Biochemist: The target is a carrier domain-containing protein from Actinomycetes, possibly just one domain of it: MTTSASRTLTDTDFAALLHGVGLDRRRGPESWSTTFADLDLDSLARVELASRIKGRLGVEVEDRVTADSTPAEVLDLVNDLAGARAGLA

The starting binder is an antibody Fv: VH: QVQLVQSGAEVKKPGASVKVSCKGSGYTFTDHIYHWVRQAPGQRLEWIGEINPEVLLIKYNQKFKGRVTLTVDISASTAYMELSSLRSEDTAVYYCARRDLIKGYKLDIWGQGTLVTVSS VL: DVVMTQSPLSLPVTPGEPASISCRSSQSVTTSFGVSYLNWYLQKPGQSPQLLIYGASNRASGVPDRFSGSGSGTDFTLKISRVEAEDVGVYYCMQRLQDPITFGQGTKVEIK

This is the structural model for those sequences.
């Protein structure tokens, strides 16, 4: 059984998540193509971001998000994983 | 070496089915999403669909929904595309391509292509 | 479906001269955060497509710096600063922002 639930993050929601884990509030979506390392978002921030995504969407991303990842890549990964949760239950 | 190797050319009659395989090697198979794209003679590339082996999410181009089935065999590191109810316009080279889950905006490695010929 | 339209469809070039290929989409393929889901591929004669440019402007690994991409929104350009004989083939733009993934018609680059 294939379940197609649209559980992706909106750009607004994702911006709030990023600011919530320590992204400078003066940085907007234009910064989402910059690596977490260059955004000064360390491993604690990345773990917390992954935890919040899991809590909101039930999607596990922590093991795939590194210092060289970008927020845009994380958002794309979440979109790739969001529709498949019916297979994991 | 990282590569995708596809099964050999097929000649089919209208109404038959074809199943094309795409074996990945040199990397962790489940770290990628597998896309299928075809190219009829002299025409543009056309996306058929994608399958995510990690979570078994499948997306189809609506043009092919109902005729195409995408599957994977993780233990064999192989993706499959089956196209049924073949017509002469399905004559094309069929490609598989991989897309990384985290660096996921590019199709970086493509298979060599599989010619499927449907004789009417 | 997002319609991708390339111009020109045929581009005869003299080696050493620049080439420019336009790709226009029927709706934006750039997100609100400025990431363009627009790739360029080269299909050399008898070969499968190979990635040249991703994200509108990023060269894939091993792609010479004579290739550059630019643009955002609905208008994109691939430039080859000095065409070499090995650059012949069909160039495709591709968008991945909206399903289904769609490709342009192709631009055949050939030596005249």

What does the site look like?

Structural biologist: It centers on a helix bearing acidic Glu73, Asp76 and Asp80 among hydrophobic residues, with Arg64, Asp11, Trp32 and the C-terminal tail nearby. Binder residues carry a VH or VL label, unlabelled ones are the target's, and numbering is sequential along each chain. All structures and effects on binding are computed, so treat them as plausible estimates rather than measurements.

Biochemist: What happens with VH p.Arg99Lys + VL p.Phe33Met?

Structural biologist: VH Arg99 forms a salt bridge with Asp80, while VL Phe33 sits against a patch of Asp11, Pro29, Trp32, Ala72 and Leu75. The calculation disfavors the pair. No reliable pose emerges, and either mutation could be responsible.

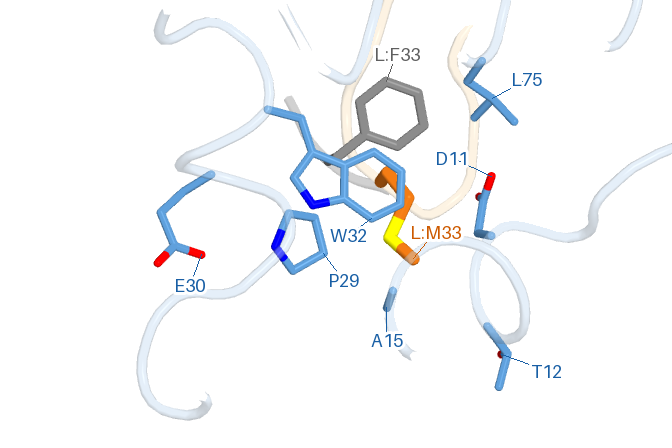
VL p.Phe33Met near Asp11, Pro29, Trp32 and Leu75, with the old side chain gray, the new one orange and target residues blue. In every panel, a dashed line is a polar contact in that particular model; the description keeps to bonds found in a majority of the models.

Biochemist: And VH p.Leu101Ile + VL p.Phe33Asn?

Structural biologist: VH Leu101 touches Leu77, and VL Phe33 covers that same patch. This trial is also disfavored, with no dependable placement. A small polar amide probably suits the largely nonpolar patch poorly, though isoleucine's branching may matter too.

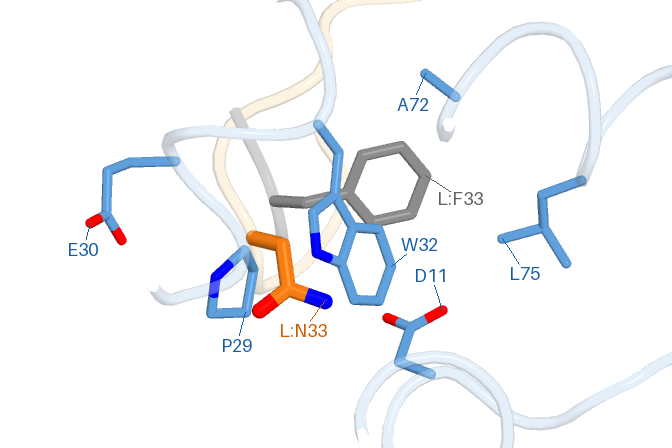
VL p.Phe33Asn overlaid on the parent pose, beside Pro29, Trp32 and Leu75.

Biochemist: What about VH p.Asp31Gln + VH p.Arg99His?

Structural biologist: VH Asp31 pairs with Arg64, and VH Arg99 with Asp80. The variant is disfavored relative to the start. Its contacts are uncertain, but two largely neutral replacements would be expected to sacrifice both salt bridges.

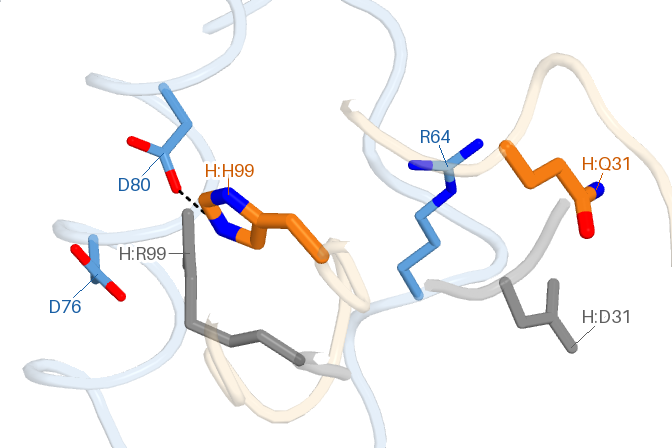
VH p.Asp31Gln + VH p.Arg99His with Arg64, Asp76 and Asp80.

Biochemist: How does VL p.Ser32Tyr fare?

Structural biologist: VL Ser32 hydrogen-bonds to Asp11. The calculation disfavors tyrosine here and cannot place the binder confidently. The hydroxyl survives, but a bulky ring may carry it too far to make the same bond.

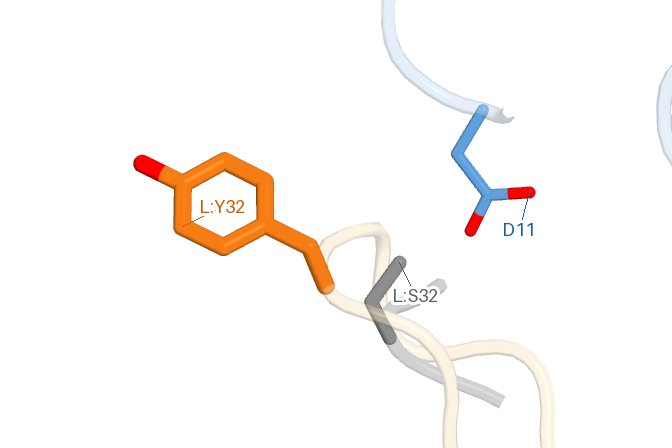
VL p.Ser32Tyr beside Asp11.

Biochemist: And VL p.Ser32Val + VL p.Phe33Asn?

Structural biologist: These CDR-L1 neighbors supply the bond to Asp11 and the ring against Trp32. Replacing both is disfavored, so the start remains the parent sequence. No trustworthy pose results, plausibly because hydroxyl and ring disappear together.

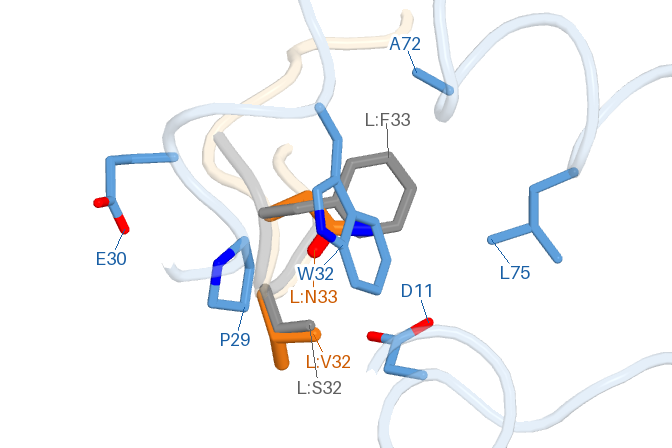
VL p.Ser32Val + VL p.Phe33Asn overlaid on the parent pose, near Asp11, Pro29 and Trp32.

Biochemist: What does VL p.Leu97Phe do?

Structural biologist: VL Leu97, in CDR-L3, has no consistent contact with the target. The mutation is strongly favored and joins the parent sequence. Phenylalanine lies against Ala86 and Gly87, and its backbone hydrogen-bonds to that of Gly87. Elsewhere, VH Lys59 gains a bond to the Gly83 backbone, VH Leu101 reaches Arg64, and VH Ile102 reaches Ser69. A broad ring probably suits these small tail residues, which leave their backbone accessible.

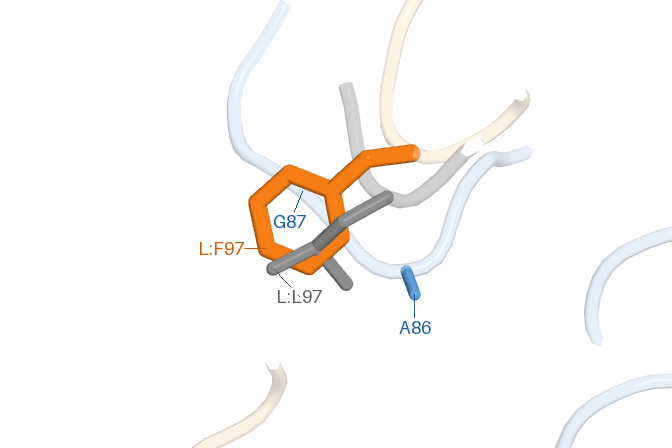
VL p.Leu97Phe with Ala86 and Gly87.

Biochemist: On that background, what about VL p.Arg96Lys?

Structural biologist: VL Arg96 forms a salt bridge with Asp76, close to the like-charged Arg85. Lysine is strongly disfavored, leaving the pose unresolved. Since the charge is retained, arginine's reach and its flat, hydrogen-bonding guanidinium group likely matter.

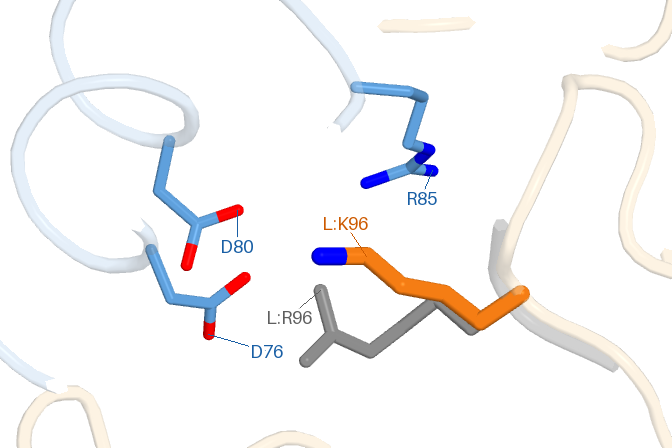
VL p.Arg96Lys overlaid on the parent pose, with Asp76, Asp80 and Arg85.

Biochemist: And VH p.Glu54Asp + VL p.Phe33Trp?

Structural biologist: VH Glu54 pairs with Arg64, and VL Phe33 occupies the Trp32 patch. The calculation strongly disfavors this combination and offers no reliable geometry. Aspartate may be too short or tryptophan too large, but the trial cannot separate them.

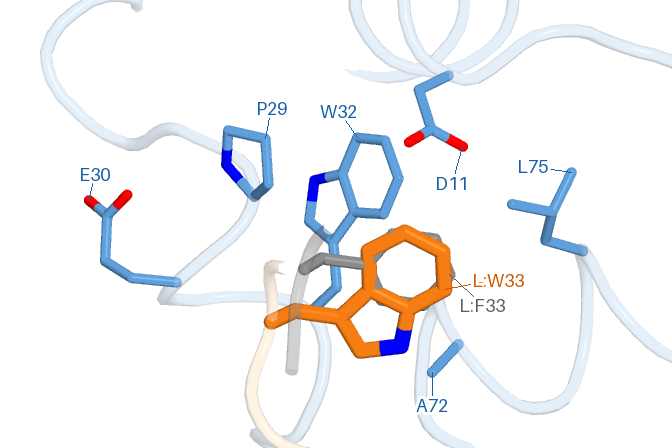
VL p.Phe33Trp near Pro29, Trp32, Ala72 and Leu75.

Biochemist: How about VL p.Phe33Pro?

Structural biologist: The original ring spans the patch from Asp11 to Leu75. Proline is heavily disfavored, and the binder has no settled position. It removes the aromatic surface and constrains the backbone, possibly distorting CDR-L1.

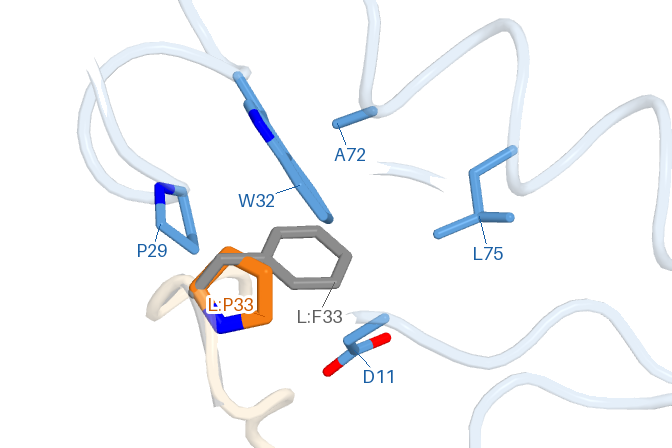
VL p.Phe33Pro overlaid on the parent pose, beside Asp11, Trp32 and Leu75.

Biochemist: What comes of VH p.Ile102Ala + VL p.Ser32Gln?

Structural biologist: VH Ile102 nestles among Arg64, Ser69, Glu73, Val74 and Leu77, while VL Ser32 bonds to Asp11. The pair is disfavored. Alanine only grazes Arg64 and Glu73, and glutamine rests against Asp11 and hydrogen-bonds to Thr12. VL Val35 picks up Ala72, but VL Phe33 loses Pro29, Ala72 and Leu75. The new contacts apparently fail to repay the lost hydrophobic packing.

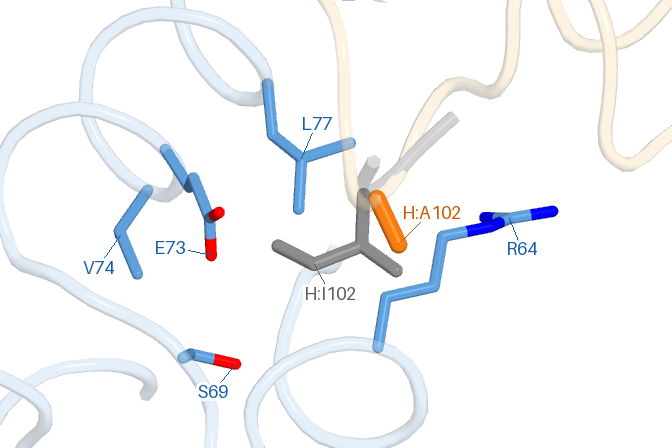
VH p.Ile102Ala with Arg64, Ser69, Glu73, Val74 and Leu77.

Biochemist: And VL p.Phe33Tyr?

Structural biologist: In the parent sequence, VL Phe33 still meets Asp11, Pro29, Trp32, Ala72 and Leu75. The calculation favors tyrosine, which is carried forward. It touches the same residues, and VH Tyr105 gains a hydrogen bond to the Glu73 backbone. Keeping the six-membered ring probably preserves the fit, but the contacts do not explain why the hydroxyl helps.

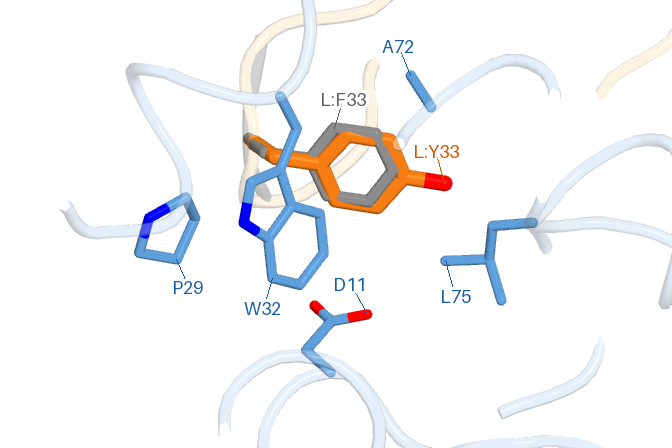
VL p.Phe33Tyr with Asp11, Pro29, Trp32, Ala72 and Leu75.

Biochemist: What about VH p.Leu57Ile + VH p.Tyr105Leu?

Structural biologist: VH Leu57 touches Gly83. VH Tyr105 lies against Glu73 and Asp76 and hydrogen-bonds to the backbone of Ala72 and Glu73. Together the mutations are favored, and both enter the parent sequence. VH Ile57 now meets Leu81, whereas VH Leu105 makes no persistent contact. Hydrophobic packing against Leu81 may help, but neither mutation is tested alone, and it is unclear why the tyrosine's bonds can be spared.

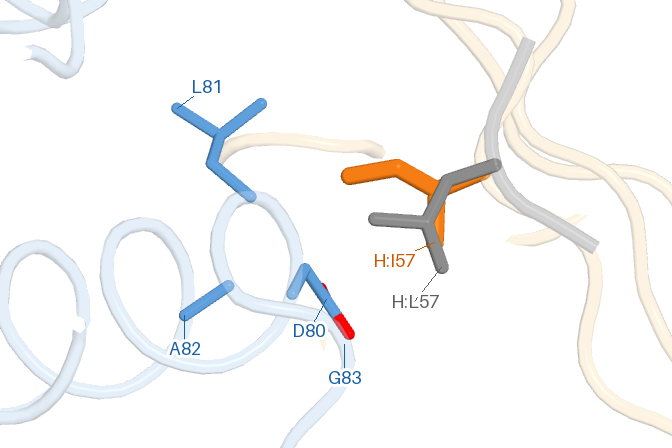
VH p.Leu57Ile near Asp80, Leu81, Ala82 and Gly83.

Biochemist: How does VL p.Tyr33Met + VL p.Tyr37His fare?

Structural biologist: VL Tyr33 covers the Trp32 patch, while VL Tyr37 hydrogen-bonds to Asp76 and leans against it and Ala86. This trial is strongly disfavored. Methionine retains only Asp11 and Trp32, with a backbone hydrogen bond to Asp11, and histidine keeps only Ala86.

The other chain shifts too: VH Asn52 and VH Leu101 gain contacts with Asp80, and VH Arg99 with Asp76, but VH Thr30 loses Arg64, VH Ile57 loses Leu81, and VH Ile102 loses Glu73. Thinner coverage of the patch and the missing hydrogen bond to Asp76 are both plausible costs.

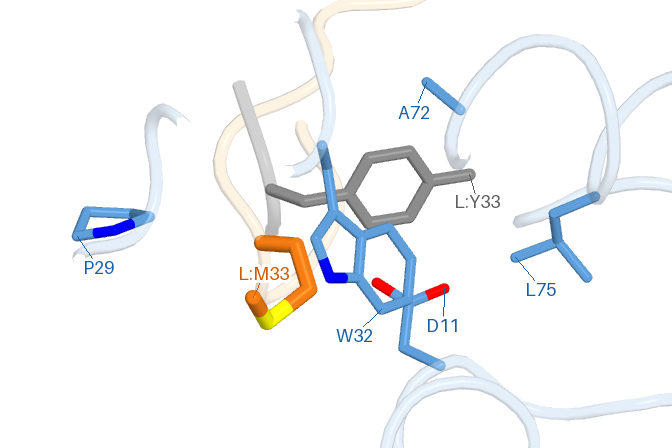
VL p.Tyr33Met with Asp11, Pro29, Trp32, Ala72 and Leu75.

Biochemist: And VH p.Leu101His + VH p.Ile102Glu?

Structural biologist: Both CDR-H3 residues press against Arg64 and Leu77, and VH Ile102 also meets Glu73 and Val74. The calculation strongly disfavors the change, yielding no convincing pose. Polar groups probably fit this hydrophobic surface badly, and Glu73 may repel the glutamate.

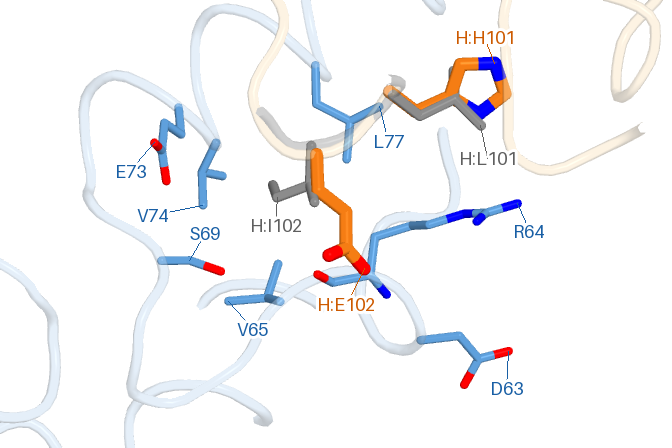
VH p.Leu101His + VH p.Ile102Glu overlaid on the parent pose, near Arg64, Glu73, Val74 and Leu77.

Biochemist: What happens with VH p.Lys103Arg + VL p.Phe97Ser?

Structural biologist: VH Lys103 lies along Glu73, forming a salt bridge, and bonds to the Asp68 backbone. VL Phe97 holds Ala86 and Gly87. The pair is strongly disfavored, and its contacts cannot be assigned. Losing the ring is a likely cause, given its advantage over leucine, though arginine may contribute.

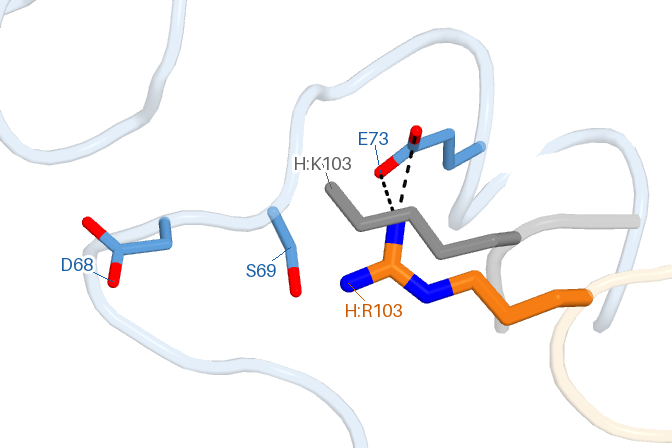
VH p.Lys103Arg with Asp68, Ser69 and Glu73.

Biochemist: Which design ranks highest overall?

Structural biologist: The one carrying VH p.Leu57Ile + VH p.Tyr105Leu + VL p.Phe33Tyr + VL p.Leu97Phe, which is strongly favored over the start and has a confidently predicted interface: VH: QVQLVQSGAEVKKPGASVKVSCKGSGYTFTDHIYHWVRQAPGQRLEWIGEINPEVLIIKYNQKFKGRVTLTVDISASTAYMELSSLRSEDTAVYYCARRDLIKGLKLDIWGQGTLVTVSS VL: DVVMTQSPLSLPVTPGEPASISCRSSQSVTTSYGVSYLNWYLQKPGQSPQLLIYGASNRASGVPDRFSGSGSGTDFTLKISRVEAEDVGVYYCMQRFQDPITFGQGTKVEIK

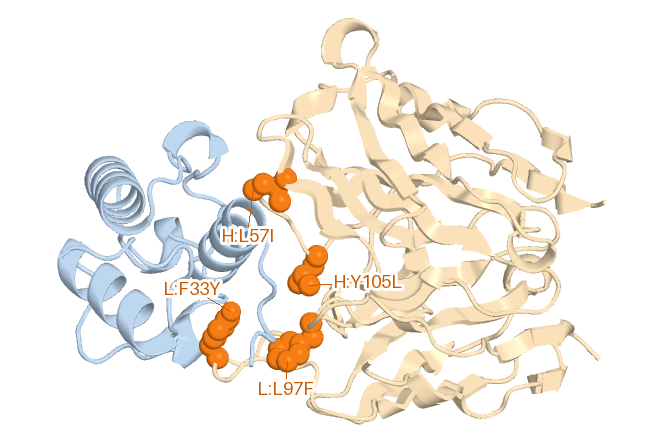
The whole final complex, with the target pale blue, the binder pale orange and side chains that differ from the start as orange spheres.

Biochemist: So what does this target want from a binder?

Structural biologist: The predictions favor phenylalanine at VL 97 against the tail and a six-membered aromatic ring, preferably tyrosine, at VL 33 against the Trp32 patch. They also prefer arginine to lysine at VL 96, facing Asp76 and Asp80, and serine to tyrosine at VL 32, beside Asp11.

Paired mutations give less certain support to hydrophobic side chains at VH 101 and VH 102 over Leu77, and to VH Ile57 by Leu81 together with VH Leu105. The same caution applies to the complementary charges: VH Asp31 and VH Glu54 with Arg64, VH Arg99 with Asp80, and VH Lys103 with Glu73.

For better predicted binding, avoid removing the rings at VL 33 and VL 97, shrinking the hydrophobic CDR-H3 contacts or making them polar, and assuming that residues of the same charge are interchangeable.